Substitutions in a nanobody directed at an insect acylphosphatase

The surface covered by the nanobody in the models lay across helix, strand and loop segments of the target, an acylphosphatase from Polyneoptera. It presented a mixture of charged, aliphatic and aromatic side chains. All structures and effects described here were predicted by computation, and although plausible, none was verified by experiment.

Target sequence: MGVQDVPAAIVSAEFEVFGQVQGVYFTKYCRDLSLQLGIGGWVKNTKTGTIVGKMQGERPKIEQMVDWLSKTGSPGSKIDRCDFGNWEYLARQEFRGFSIRF

Starting nanobody sequence: QVQLQESGGGLVQAGESLRLSCAASGGTFSSLIMGWFRQAPGKEREFVASIGRDGSTTYAMDFVKGRFTISRDNSKNTLYLQMNSLKPEDTAVYYCAALVPYYSGRYVRPIDYWGQGTQVTVSS

The two are predicted to dock like this:
Amino acid sequence: MGVQDVPAAIVSAEFEVFGQVQGVYFTKYCRDLSLQLGIGGWVKNTKTGTIVGKMQGERPKIEQMVDWLSKTGSPGSKIDRCDFGNWEYLARQEFRGFSIRF
Amino acid sequence: QVQLQESGGGLVQAGESLRLSCAASGGTFSSLIMGWFRQAPGKEREFVASIGRDGSTTYAMDFVKGRFTISRDNSKNTLYLQMNSLKPEDTAVYYCAALVPYYSGRYVRPIDYWGQGTQVTVSS
Repeated sequence: MGVQDVPAAIVSAEFEVFGQVQGVYFTKYCRDLSLQLGIGGWVKNTKTGTIVGKMQGERPKIEQMVDWLSKTGSPGSKIDRCDFGNWEYLARQEFRGFSIRF
Repeated sequence: QVQLQESGGGLVQAGESLRLSCAASGGTFSSLIMGWFRQAPGKEREFVASIGRDGSTTYAMDFVKGRFTISRDNSKNTLYLQMNSLKPEDTAVYYCAALVPYYSGRYVRPIDYWGQGTQVTVSS
């Protein structure tokens, strides 16, 4: 018979955050929250003024990160939008933690 | 919206092969990220394999690598799992799953859809 309580899946996504998002510790807050949630990946500032990254983790934790990247961001940030793409189901996280890249 | 129905399960002997199918309806199949999961008695559901929208990128767990092949036929709205060299440890209910991509400019979470499962039993 069918399953009503589906388990968390490991998922992967890439993101780009648009707005007034650089110079407000966005990457630091992103890393700290990801580590707290057990999410692996990386984040960086772009030369065009956006924030990009890749995140992988259990589905409920990834959903919390989607909300943060889309709505909250770091104190002082103003998020215009966040694009997500390259969604995948994974066997395991490919990253052992979350890093800031330069 | 999206409905998934697995078929092709059954009872087989160790070393035999089996092909699972998952028919999809109620959406645009070619836009779906698809995967197979399984749940053995007394265990949590676990990921088996996944495939990207065009079928060119696949992932599989180490415990099935080389034995199971995931594929899709977008013209038939069907996902497949070819299972070779089956072992008693492969006994489980197998579930088809789809992940709807999140679109830019809309703040919408990805949505999982699940089939009801098909039983695979491998006897020694």

Residues are numbered sequentially along each chain, not by an antibody scheme. Each round altered the baseline, meaning the best nanobody found up to that point. The first baseline was the starting design, which could not be placed reliably on the target.

1. Pro110Tyr, in CDR3: predicted binding deteriorated versus the baseline. Neither the proline nor the tyrosine version had a dependable position on the target, so no contact could account for the difference. Proline was retained.

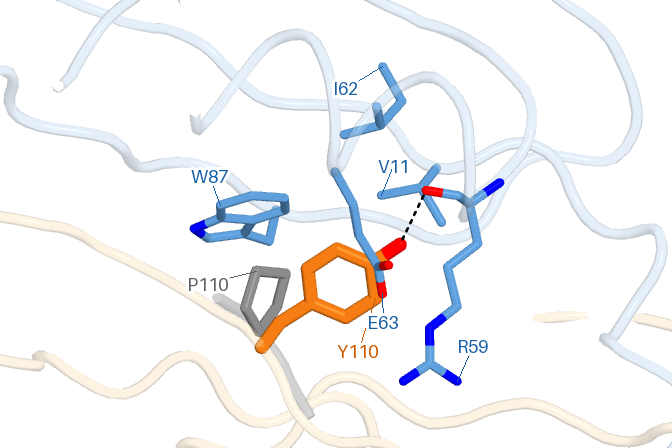
Pro110Tyr with target Arg59, Glu63 and Trp87, showing the old side chain in gray, the new one in orange and target residues in blue. Dashes in these pictures mark polar contacts in a single prediction; the text follows the consensus of the predictions, so the two can differ.

2. The predicted affinity conferred by Leu99Tyr, also in CDR3, trailed that of the baseline. Exchanging an aliphatic side chain for a larger aromatic one left the binding mode uncertain and the decline unexplained. Leucine stayed.

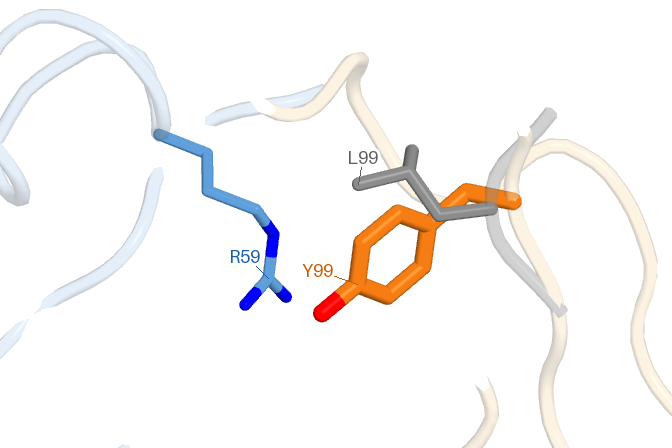
Leu99Tyr near target Arg59, with the earlier binder superimposed on the variant's pose.

3. In the presence of Ser50Thr, in CDR2, modelled binding appeared diminished. Threonine preserved the hydroxyl and added a methyl group, but without a trustworthy complex for either version, the cost could not be traced to the interface. The substitution was dropped.

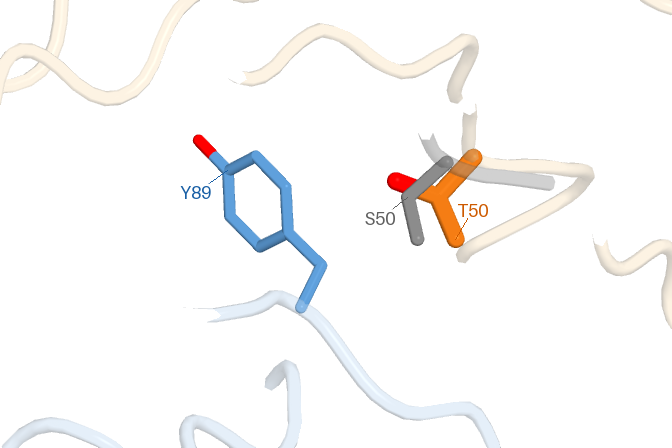
Ser50Thr beside target Tyr89.

4. It was Pro110Ile that came next, and predicted binding improved. The nanobody now adopted a well-defined position, in which the backbone of Ile110 formed a hydrogen bond with target Arg59 and the residue rested against target Arg59, Glu63 and Trp87. Replacing proline frees the backbone, but tyrosine had done that too and fared worse. The compact, branched isoleucine therefore probably mattered in its own right, suiting the space between the target's indole ring and the hydrocarbon stems of its charged side chains. This variant became the baseline.

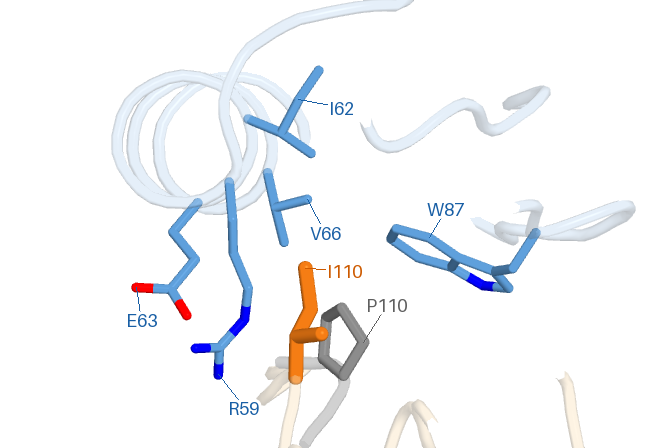
Pro110Ile among target Arg59, Glu63, Val66 and Trp87.

5. Arg106Tyr, in CDR3: computed binding weakened relative to the baseline. The arginine had formed a hydrogen bond to the backbone of target Ile79, whereas the tyrosine variant could not be positioned with confidence. A rigid ring may have been a poor replacement for a flexible polar side chain at this point in the loop. The baseline was unchanged.

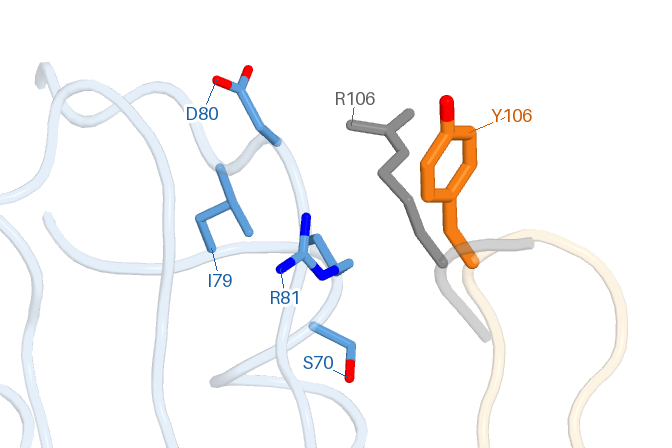
Arg106Tyr with target Ser70, Ile79, Asp80 and Arg81.

6. The affinity expected from Ser50Leu/Tyr103Asp/Ile111Trp fell far below that of the baseline. In CDR2, Ser50 had lain against target Tyr89 and hydrogen-bonded to its backbone. In CDR3, Tyr103 had done the same with target Phe84, while Ile111 only grazed target Arg59. The variant lost any reliable placement. Removal of the serine hydroxyl, a new charge beside a phenyl ring and the bulk of tryptophan could each have contributed, but their effects were not separable. None was kept.

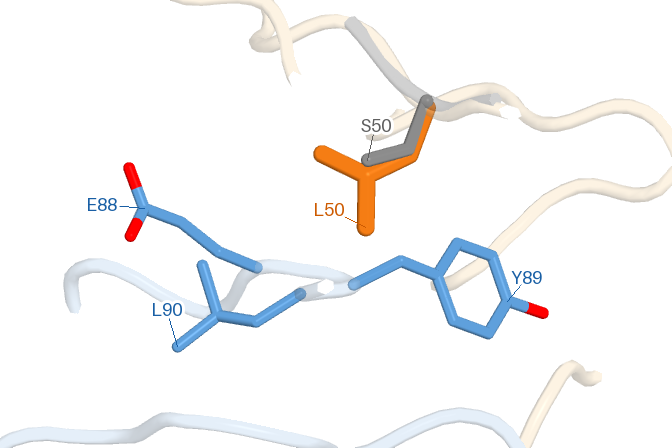
Ser50Leu near target Glu88, Tyr89 and Leu90, with the variant superimposed on the earlier design's pose.

7. With Met34Leu in CDR1, predicted binding appeared enhanced. Both methionine and leucine made only marginal contact with target Tyr89, so the interface did not explain the gain. This position usually points into the nanobody core, and leucine may have supported the loop from within. Leu34 was carried forward.

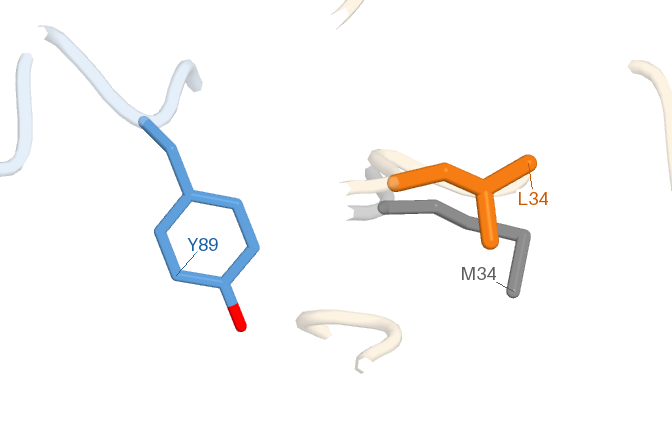
Met34Leu and target Tyr89.

8. For Asp112Val, in CDR3, the predicted consequence was much worse binding. The aspartate had formed a salt bridge with target Arg59 and a hydrogen bond with target Tyr89, linking the helix and strand portions of the site. A valine side chain can make neither interaction, and the variant had no settled orientation, which suggested that the carboxylate helped anchor the loop. Aspartate was retained.

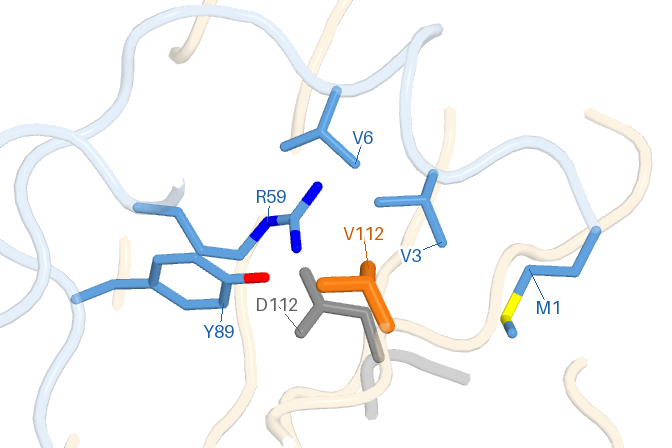
Asp112Val with target Val3, Val6, Arg59 and Tyr89.

9. Arg106Asn/Val108Tyr/Ile111Lys, all in CDR3: modelled binding improved over the baseline. Val108 had touched target Val66 and Phe84; tyrosine preserved those contacts and also reached target Trp87, adding both packing and a hydrogen bond. Asn106 had no steady partner, giving up the arginine's contacts with target Ile79 and Asp80, and Lys111 skimmed target Arg59 much as isoleucine had. Elsewhere, binder Asp112 settled against target Arg59 but lost its hydrogen bond to target Tyr89, binder Tyr103 lost its bond to the target Phe84 backbone, and binder Arg109 approached the like-charged target Lys71. The new tyrosine contacts offered a plausible offset to these costs, although this round isolated no single substitution. All three entered the baseline.

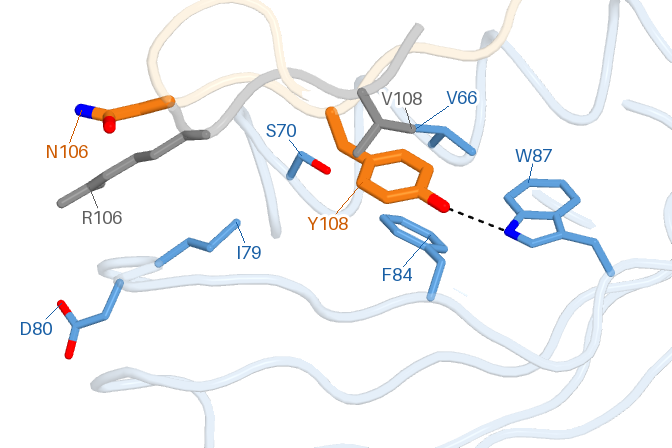
Val108Tyr and Arg106Asn with target Val66, Ile79, Asp80, Phe84 and Trp87.

10. The computed affinity with Pro101Met, in CDR3, lagged far behind that of the baseline. Proline had rested on target Trp87, and methionine extended this contact to target Phe84. However, binder Ile33 and Tyr59 no longer packed against target Glu88, and the backbone of binder Leu99 lost its hydrogen bond to target Tyr89. The local gain apparently came at the expense of fit elsewhere, perhaps because proline had shaped the loop. The substitution was rejected.

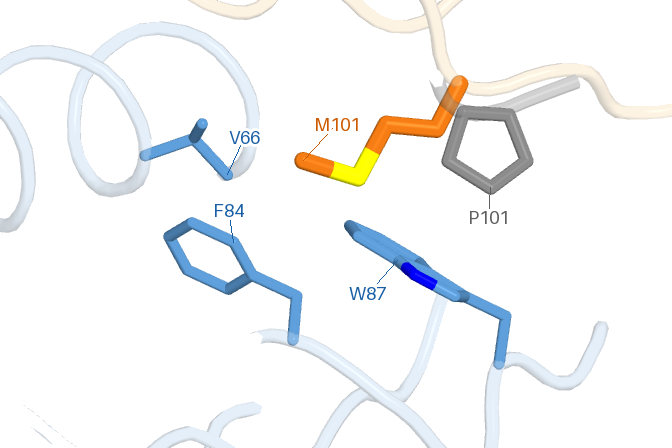
Pro101Met beside target Val66, Phe84 and Trp87.

11. In the presence of Asp112Leu, predicted binding appeared greatly diminished. The aspartate had lain against target Arg59 and formed a salt bridge with it, and with leucine the complex was no longer well defined. Two hydrophobic replacements of different size had now fared similarly, pointing to loss of the negative charge as the likely cause. Asp112 stayed.

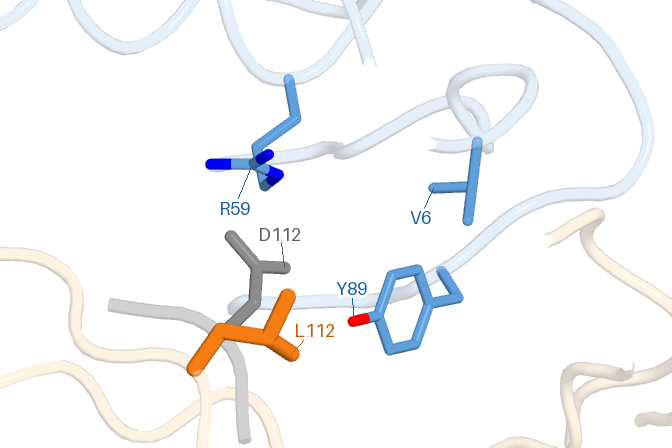
Asp112Leu with target Val6, Arg59 and Tyr89.

12. It was Ile33Thr, in CDR1, that followed, and modelled binding improved greatly. Threonine kept the isoleucine's contacts with target Trp87, Glu88 and Tyr89 and added a hydrogen bond to the backbone of that tryptophan. Its similar branched shape, combined with a hydroxyl, probably suited a stretch of target with accessible backbone groups. Binder Phe47 and Ala97 gained contacts with target Ala9 and Tyr89, respectively, and binder Arg53 formed a hydrogen bond with target Asn86. The close approach of binder Arg109 to target Lys71 disappeared, although binder Tyr59 also lost its hold on target Glu88. Thr33 was carried forward.

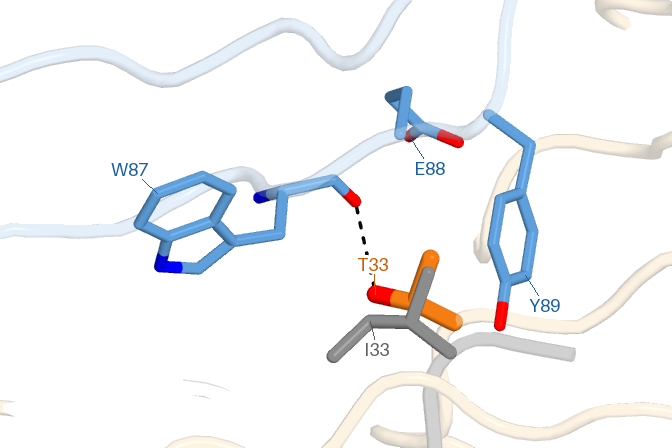
Ile33Thr alongside target Trp87, Glu88 and Tyr89.

13. Arg53Met/Ala98Met/Tyr108Met: predicted binding deteriorated sharply versus the baseline. In CDR2, Met53 lost the arginine's hydrogen bond to target Asn86 and found no lasting replacement. In CDR3, position 98 remained at the fringe of target Tyr89, while Met108 kept target Phe84 but lost target Val66 and Trp87, including the hydrogen bond. The backbone of binder Asn106 also lost a bond to target Lys71. New contacts from binder Tyr59 to target Glu88 and binder Pro101 to target Trp87 evidently did not compensate. The decline could not be assigned to one substitution, and all were discarded.

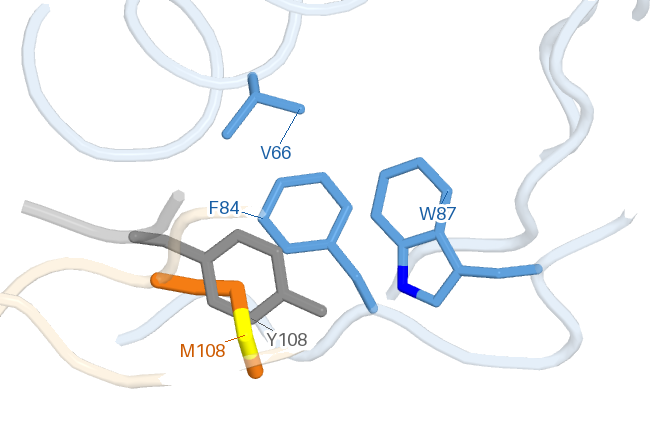
Tyr108Met with target Val66, Phe84 and Trp87.

14. The expected affinity of Pro101Met, now tried alongside Thr33, trailed that of the baseline. Here proline had no persistent target contact, whereas methionine reached target Phe84 and Trp87. Binder Tyr108 exchanged its packing and hydrogen bond with target Trp87 for contact with target Ser70 and a bond to the target Cys82 backbone. Binder Arg109 lost its salt bridge with target Asp67. As in round 10, methionine seemed to gain contacts by disturbing more useful ones, and proline was kept.

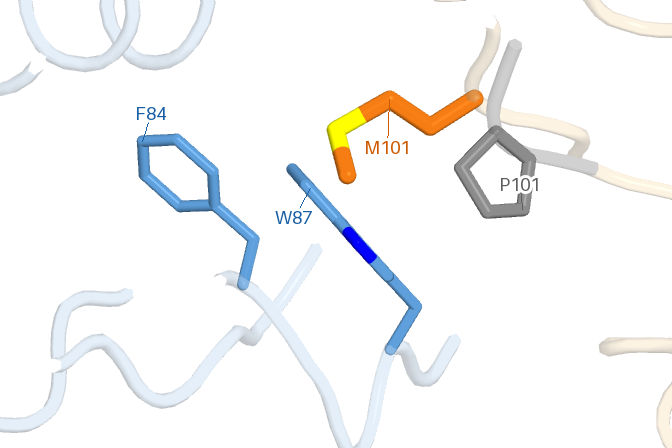
Pro101Met next to target Phe84 and Trp87.

15. With Tyr108Ile, computed binding appeared much reduced. Isoleucine touched only target Phe84, forfeiting the tyrosine's contacts with target Val66 and Trp87 and its hydrogen bond to the latter. The backbone bond from binder Asn106 to target Lys71 was also lost. Binder Leu99, Pro101 and Tyr107 gained contacts with target Val11, Trp87 and Ser70, respectively, without rescuing the result. This single substitution suggested that the reach and hydroxyl of tyrosine were important, and the baseline stood.

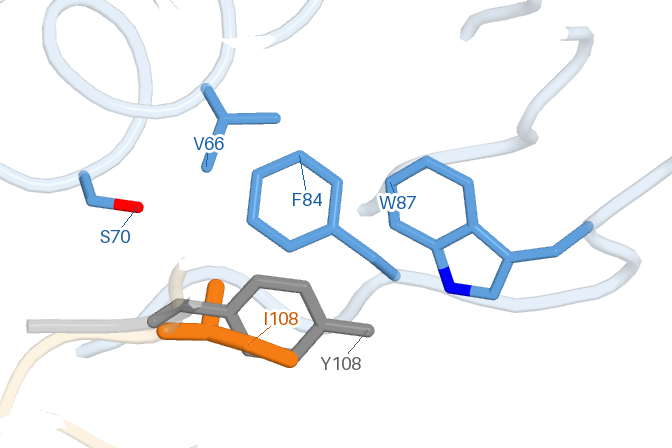
Tyr108Ile among target Val66, Ser70, Phe84 and Trp87.

16. For Tyr108Pro, the modelled consequence was worse binding. Proline lay against target Ser70 and Phe84 but engaged neither target Val66 nor Trp87. Binder Pro101 again met target Trp87, and binder Asn106 again lost its bond to target Lys71. The missing tyrosine interactions probably caused the decline, though the contacts did not show why it was milder than with isoleucine. Tyrosine was retained.

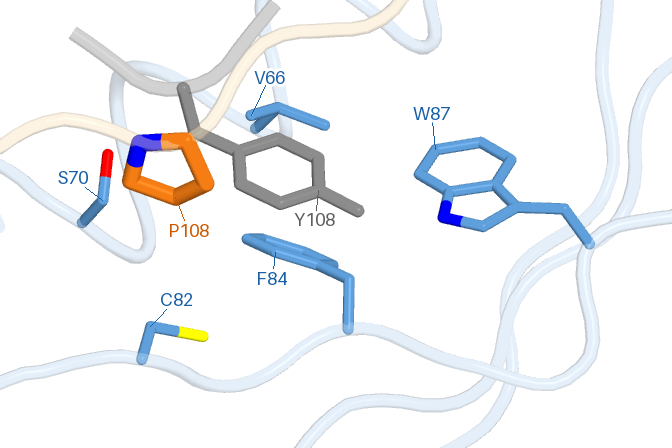
Tyr108Pro with target Val66, Ser70, Phe84 and Trp87.

17. Gly52Pro, in CDR2: predicted binding held about steady versus the baseline. Glycine had scarcely reached target Glu88, and proline made fuller contact with it. Extra nonpolar contact with a charged residue apparently offered little net benefit, and the substitution was not adopted.

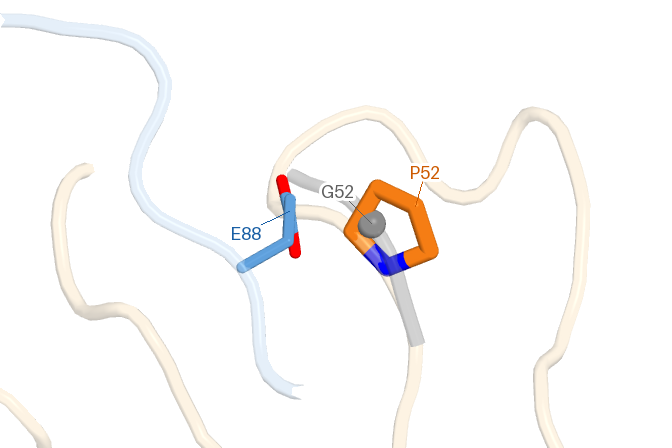
Gly52Pro beside target Glu88.

18. The predicted affinity conferred by Ile51Arg, in CDR2, fell far short of the baseline's. Isoleucine had only brushed target Glu88, and arginine made no stable target contact. Binder Phe47, Arg53 and Tyr59 lost their respective contacts with target Ala9, Asn86 and Leu90, while binder Leu99 and Asp112 gained packing with target Val11 and Arg59. Position 51 normally faces the nanobody interior, so a long charged residue may have distorted CDR2 and its surroundings. Isoleucine stayed.

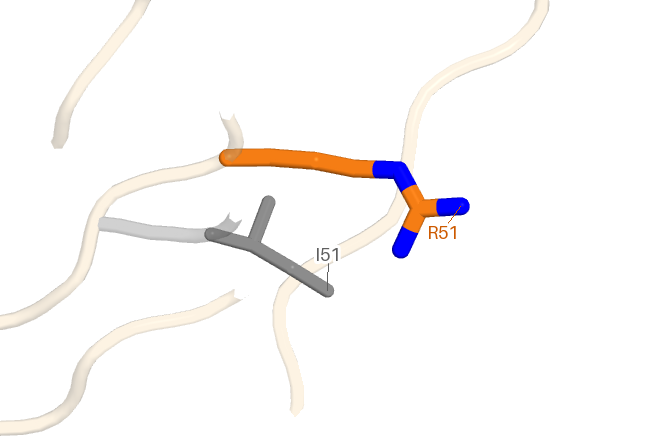
Ile51Arg, with no target residue near enough to be drawn.

19. In the presence of Tyr108Leu, modelled binding appeared severely diminished. Leucine maintained contact with target Val66 and Phe84 but neither touched nor hydrogen-bonded to target Trp87. The nanobody shifted, and although binder Pro101 met that tryptophan, binder Thr33, Arg53 and Tyr59 lost contacts with target Tyr89, Asn86 and Leu90, respectively. Covering the hydrophobic patch thus seemed insufficient, since every replacement for Tyr108 had lost this position's link to target Trp87 and fared worse. The substitution was discarded.

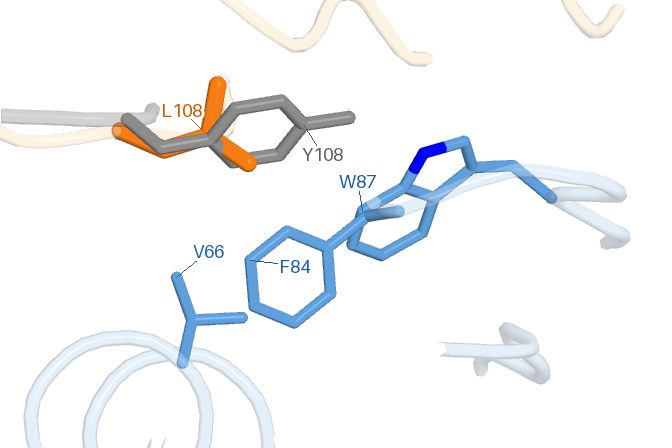
Tyr108Leu with target Val66, Phe84 and Trp87.

The best design overall was the baseline established in round 12, carrying Ile33Thr/Met34Leu/Arg106Asn/Val108Tyr/Pro110Ile/Ile111Lys. Its predicted binding was far better than that of the starting nanobody, and its interface was modelled with confidence.

Final nanobody sequence: QVQLQESGGGLVQAGESLRLSCAASGGTFSSLTLGWFRQAPGKEREFVASIGRDGSTTYAMDFVKGRFTISRDNSKNTLYLQMNSLKPEDTAVYYCAALVPYYSGNYYRIKDYWGQGTQVTVSS

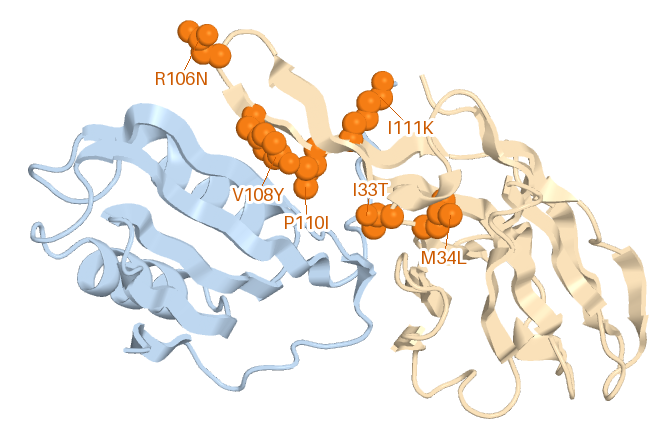
The whole final complex, with the target in pale blue, the binder in pale orange and the side chains that differ from the start as orange spheres.

Taken together, the predictions favor a binder that surrounds target Trp87 and Tyr89 with both packing and hydrogen bonds. At binder position 108 they favor tyrosine, which spanned target Val66, Phe84 and Trp87 and bonded to the last. At position 33 they favor threonine, small and branched, with a hydroxyl for the target backbone. In the final model, binder Phe37, Phe47, Ser50, Ala97 and Leu99 enclosed target Tyr89, while binder Arg53, Tyr59 and Met61 met the neighboring target Asn86, Leu90 and Ala91.

Along the target helix, the predictions favor a branched aliphatic residue at binder position 110 and a carboxylate at 112, both engaging target Arg59. A salt bridge from binder Arg109 to target Asp67 and contacts from binder Asn106 and Tyr107 to target Lys71 completed that edge. Behind the interface, leucine is preferred to methionine at binder position 34. The changes to avoid in the binder, on these predictions, are hydrophobic replacements for Asp112, aliphatic replacements for Tyr108, tyrosine at 106 or 110, arginine at 51, and methionine at 101, where added local contact came with losses elsewhere.